A tryptophan, approached by both helices of the binder, was the most distinctive residue of this site on a DUF177 domain-containing protein from Bacteroidota. The design set against it was a 72-residue minibinder. Structures and effects on binding alike were computed, not measured.

Target sequence: MLATDSRFTILFSDVDGRSGAYSRSVGGVFFTDRESWGVHDASFGVEVEGRCEGHKYEFTVRLEGSVVLECDRCLQPMDLPMEFEGVLKVERRAGLTDSFDGEEWTMGDSSEGVDIAPYIRESVYLSLPMRHYHGMEGTLEEDCNPEMLARLGGEAVEGEGKLGELFTEELAEARRKLLGQ

Starting binder: NRRRRRERRRLLRYMKYLLSKMRIIERYLENFLYRKERGQPIDKAIAQKLFDKHEKFRAKYLKFKKKYEELQ

The tryptophan, target W37, lay against binder Y14, Y17 and L18 on helix 1 and F57, K60 and F64 on helix 2. Arginines early in helix 1 faced the target's acidic D101, E103, E104 and E122, while binder L33 and F51 met the target helix bearing L171 to L179. Each variant was compared with the reference, meaning the best design so far, initially the starting binder.

Grafting Y28H onto the starting binder improved its predicted grip, and the variant became the reference. On helix 1, the tyrosine had rested against target L152 and A156 and hydrogen-bonded to the R73 backbone. Histidine bonded to the D72 backbone instead, and binder Y17 lost its hydrogen bond to target H132. The smaller polar ring may have fitted better beside this target loop.

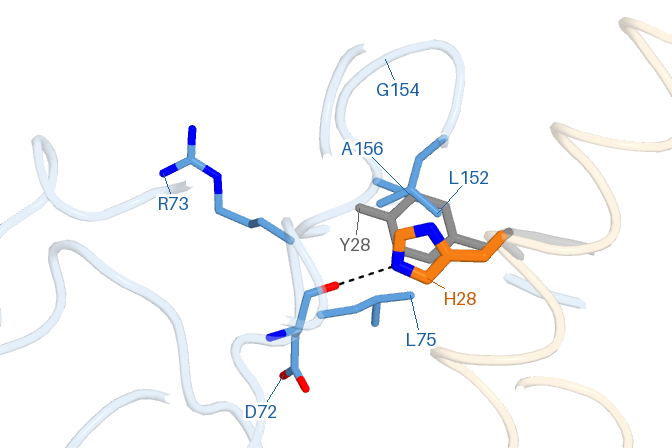
Y28H near target D72, R73, L152 and A156, with the old side chain gray, the new one orange and target residues blue. Dashes in these pictures mark polar contacts in a single prediction; the description keeps to bonds found in a majority of the models.

R58T, on helix 2, made for an essentially unchanged binder in the model and was not kept. In the reference, the arginine only grazed target E165 and T168, and threonine found no lasting contact. A salt bridge between binder D52 and target R175 also disappeared without evident cost.

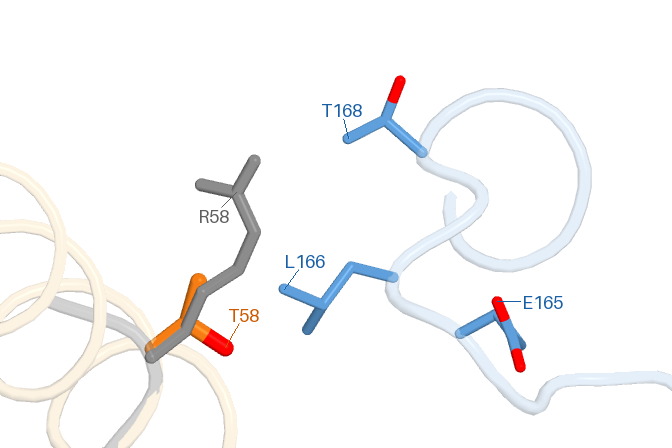
R58T beside target E165, L166 and T168.

Predicted affinity after R2K/D43E was about the same, so the reference stood. On helix 1, lysine gave up the salt bridge that R2 had made with target E104. In the binder's loop, the longer glutamate preserved the bridge to target R151 and also lay against that residue.

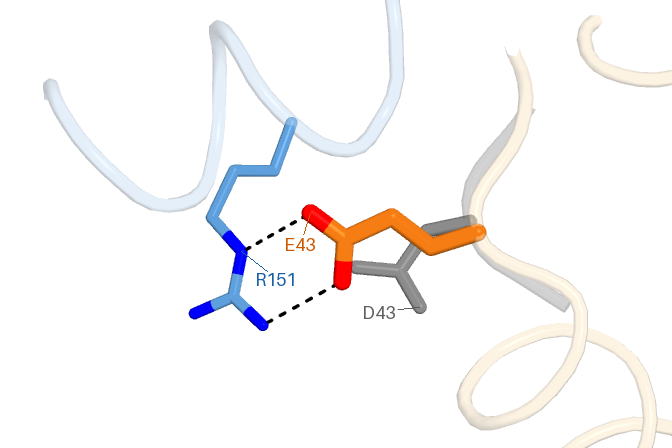
D43E with target R151.

Introducing R23Y into helix 1 left computed affinity about where it was, and the substitution was dropped. Arginine had paired with target E160, whereas tyrosine only brushed K162 and E165, suggesting that this charge pair contributed little.

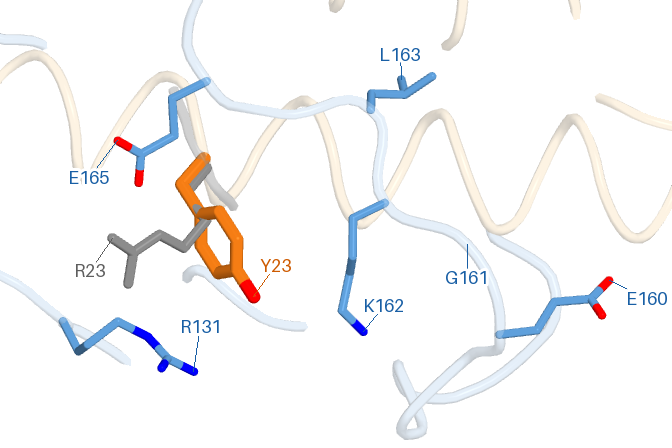
R23Y near target E160, K162, L163 and E165.

The Y14L variant was predicted to bind more tightly than the reference and replaced it, carrying Y28H along. The helix 1 tyrosine had sat against target W37, E122 and L126. Leucine kept W37 and L126 and met Y125 in place of E122. A compact, wholly nonpolar side chain probably suited this largely hydrophobic patch better than a bulky phenol.

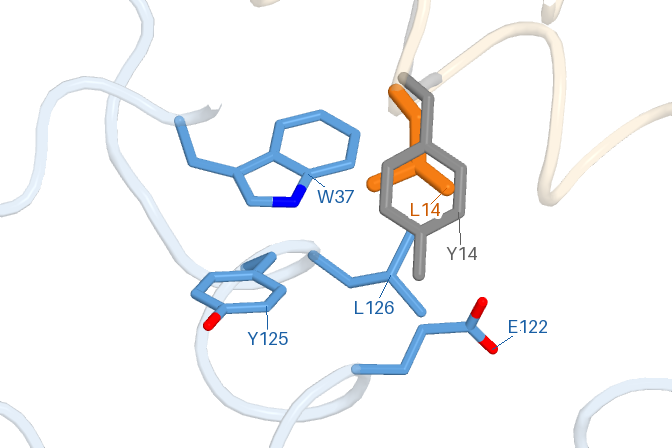
Y14L among target W37, E122, Y125 and L126.

Adding L14I/F51M to the reference loosened its modelled grip, and neither substitution was kept. Isoleucine held target W37 and L126 but lost Y125, and binder L18 came away from W37. On helix 2, methionine retained target A174 and R175 but lost the phenylalanine's contacts with L171, L178 and L179. Hydrophobic packing thinned at both positions, so the decline could not be assigned to either alone.

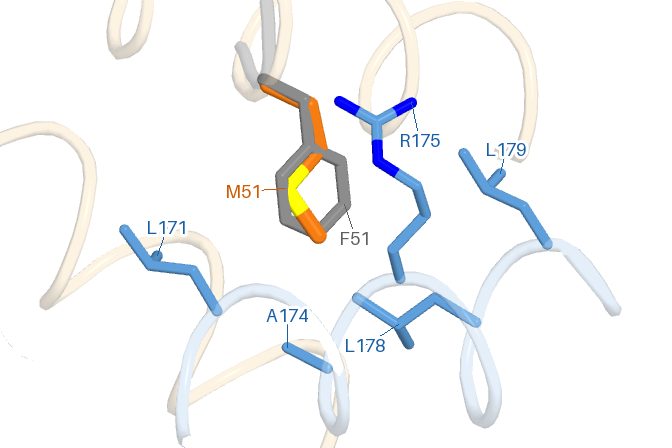
F51M against target L171, A174, R175, L178 and L179.

L14Q made for a far worse binder by prediction and was discarded. Glutamine still touched target W37 but no longer Y125 or L126. The start of helix 1 also rearranged its contacts, with binder R3 losing its hydrogen bonds to target S99. A polar amide is costly to bury without partners, which plausibly explained its poor fit where leucine had packed.

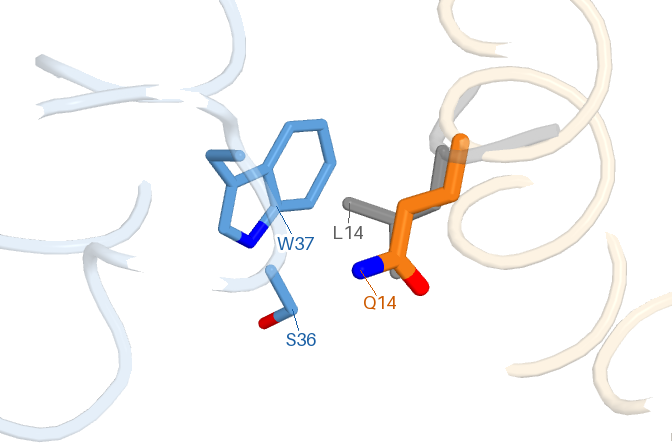
L14Q near target S36 and W37, with the old binder laid onto the new pose.

Expected affinity after R3I was roughly unchanged, and R3 stayed. This helix 1 arginine had formed salt bridges with target D101 and E104 and hydrogen bonds with S99 and the E104 backbone, while isoleucine merely leaned on D101. The contacts did not explain why so much could be lost so cheaply.

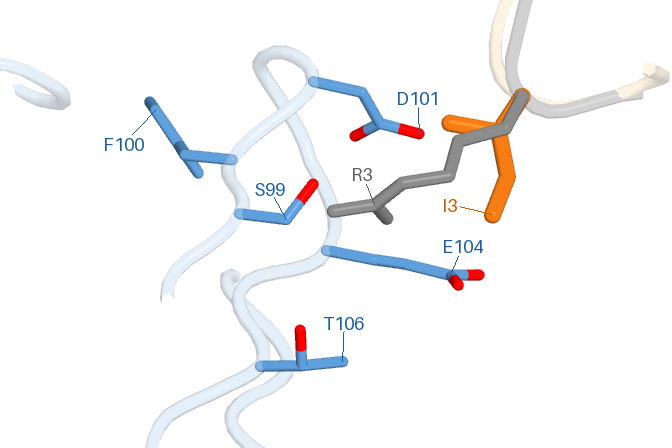
R3I beside target S99, D101 and E104.

Introducing H28S/K44R decreased predicted affinity, so the pair was set aside. Serine lost the histidine's hydrogen bond to the target D72 backbone and scarcely reached A156. On helix 2, arginine kept the lysine's contact with target L179 and added hydrogen bonds to the L178 and L179 backbones. Shortening residue 28 seemed the likelier cause, although neither substitution was tested alone.

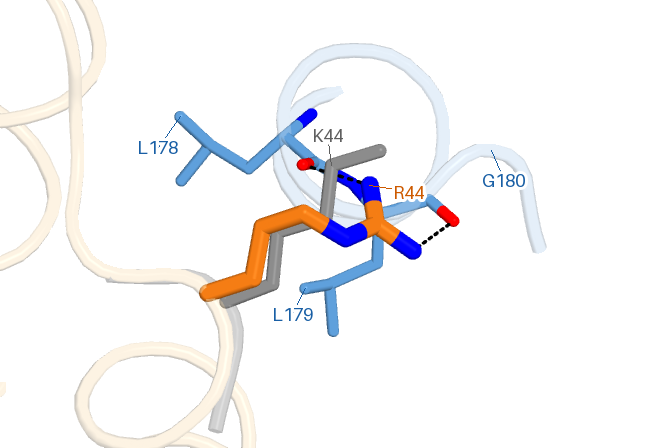
K44R beside target L178, L179 and G180.

The S20T variant was computed to bind about as tightly as the reference and was not adopted. Both side chains lay against target M130 from helix 1, but only serine hydrogen-bonded to its backbone. That bond appeared dispensable.

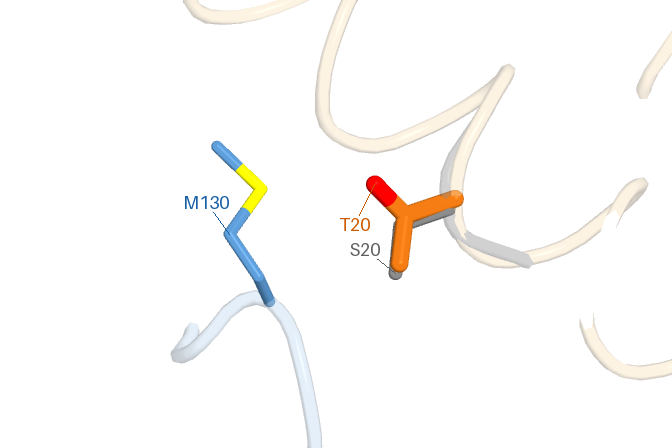
S20T with target M130.

Placing F51L on the reference left its predicted grip much the same, and phenylalanine was retained. Leucine kept target R175 and L179 but lost L171, A174 and L178, while binder A47 picked up L178. This tolerance of a smaller side chain hinted that L14I had contributed to the earlier L14I/F51M decline, though methionine need not behave like leucine.

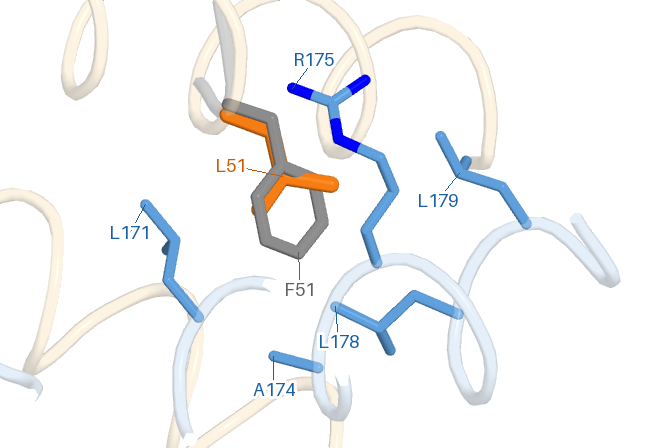
F51L against target L171, A174, R175, L178 and L179.

E26W made for neither a better nor a worse binder in the model and was not carried forward. The helix 1 glutamate had touched target L163, whereas tryptophan spread over F167, E170, L171 and A174. The broader packing brought no clear benefit, for reasons the contacts did not reveal.

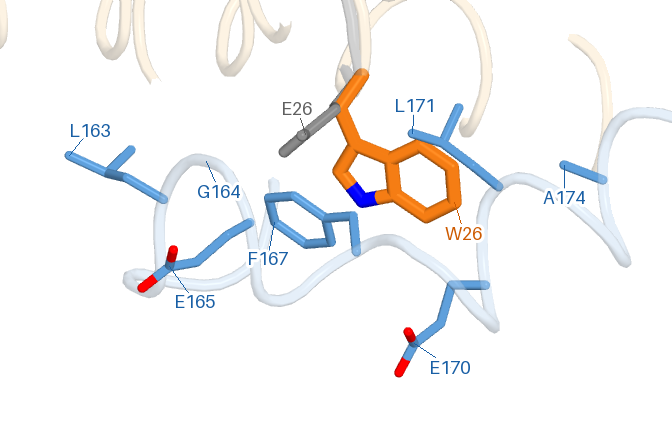
E26W near target L163, F167, E170, L171 and A174.

Computed affinity after I24V was about the same, leaving the reference in place. Either helix 1 side chain rested on target D72, so the extra carbon of isoleucine seemed to matter little.

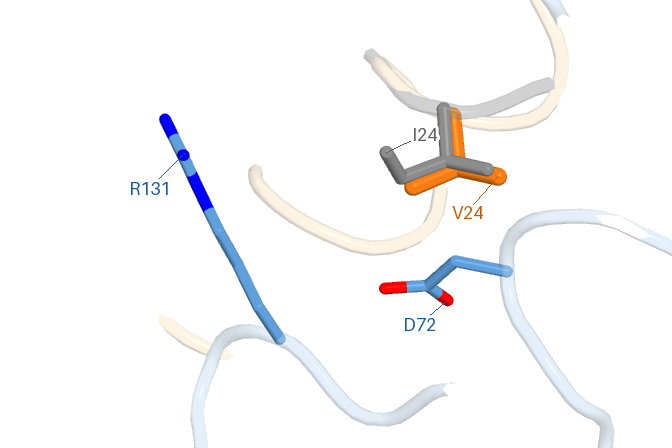
I24V beside target D72 and R131.

Introducing E7R/K21R into helix 1 increased predicted affinity, and this variant became the reference. Glutamate 7 had hardly reached target D101, but arginine lay against it and formed a salt bridge with E122. Nearby, binder R10 gained a bridge to target E103, while binder R3 lost its bridge to E104. Arginine 21 reproduced the lysine's contacts, bridging to target D72 and hydrogen-bonding to H132 and the M130 backbone. Reversing a negative charge beside an acidic patch was the more plausible source of the gain, but E7R was never tested alone.

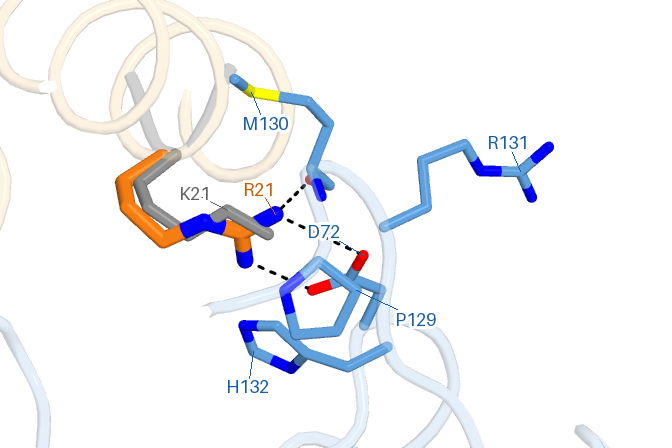
K21R among target D72, M130 and H132.

The F51Y variant was expected to bind about as tightly as the new reference and was not kept. Tyrosine stayed against target L171 and R175 and added a hydrogen bond to R175, but lost A174, L178 and L179. The polar gain may have offset the lost packing, or the position may simply have been permissive.

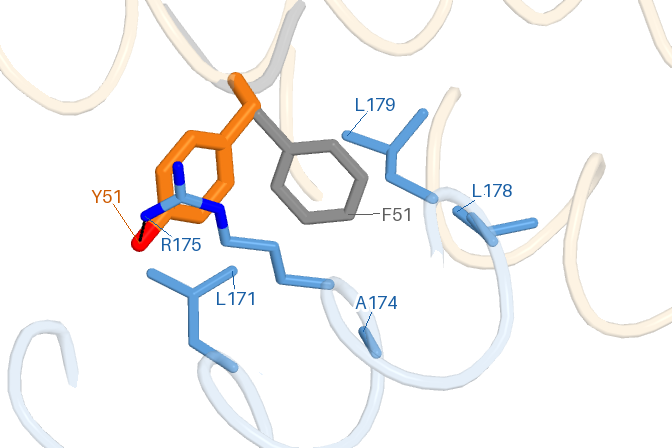
F51Y against target L171, A174, R175, L178 and L179.

Grafting R21Q onto the reference left its modelled grip essentially unchanged, and R21 remained. Glutamine preserved the hydrogen bonds to target H132 and the M130 backbone, but lost the D72 salt bridge and the packing against H132. Positive charge therefore seemed unnecessary here, which indirectly supported E7R as the useful half of E7R/K21R.

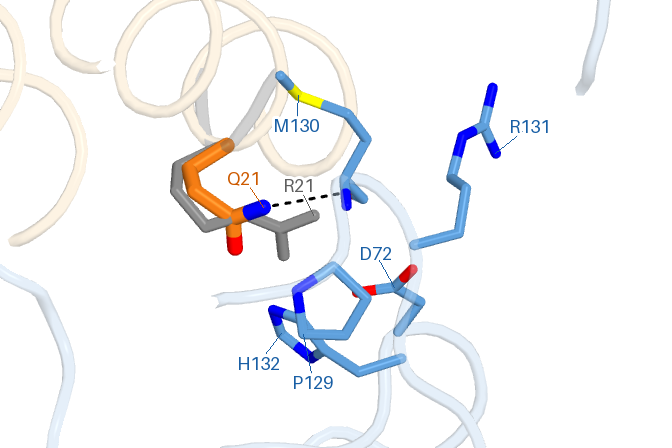
R21Q among target D72, M130 and H132.

The best design overall was E7R/Y14L/K21R/Y28H. It was predicted to bind far better than the starting binder, and its interface was modelled with confidence.

Final binder: NRRRRRRRRRLLRLMKYLLSRMRIIERHLENFLYRKERGQPIDKAIAQKLFDKHEKFRAKYLKFKKKYEELQ

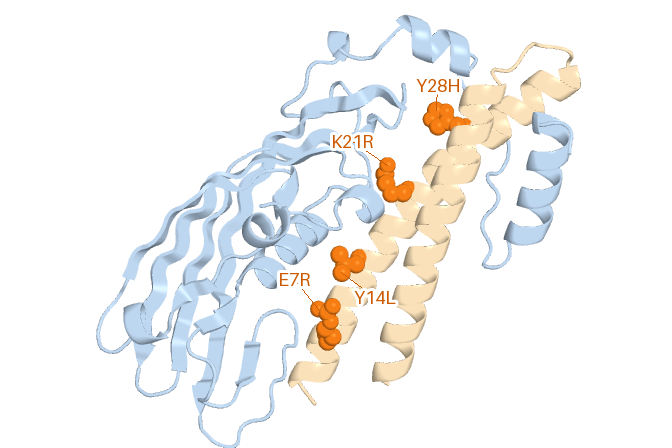
The final complex, with the target pale blue, the binder pale orange and side chains that differ from the start as orange spheres.

For this target, the predictions most clearly favored leucine at binder position 14, against target W37, Y125 and L126. At position 28 they favored histidine, within hydrogen-bonding reach of the target D72 backbone. They also favored the arginine pair at 7 and 21, probably for the positive charge that residue 7 brought to target D101 and E122. Position 21 appeared to need no more than a polar side chain able to bond to target M130 and H132, and position 51 accepted phenylalanine, leucine or tyrosine against the helix around target R175. Binder Y17, L18, F57 and F64 around target W37, R6 and R10 at the acidic patch, and F32 and L33 by target L178 also carried the interface, although their preferences went untested.

The predictions argued most strongly against polar glutamine at position 14, and also against the combinations L14I/F51M and H28S/K44R. Extra bulk at 26 earned nothing clear, and salt bridges from positions 2, 3, 21 and 23 could each be spared. On balance, they favored a close nonpolar fit beside the tryptophan and complementary charge at the acidic patch over simply adding contacts.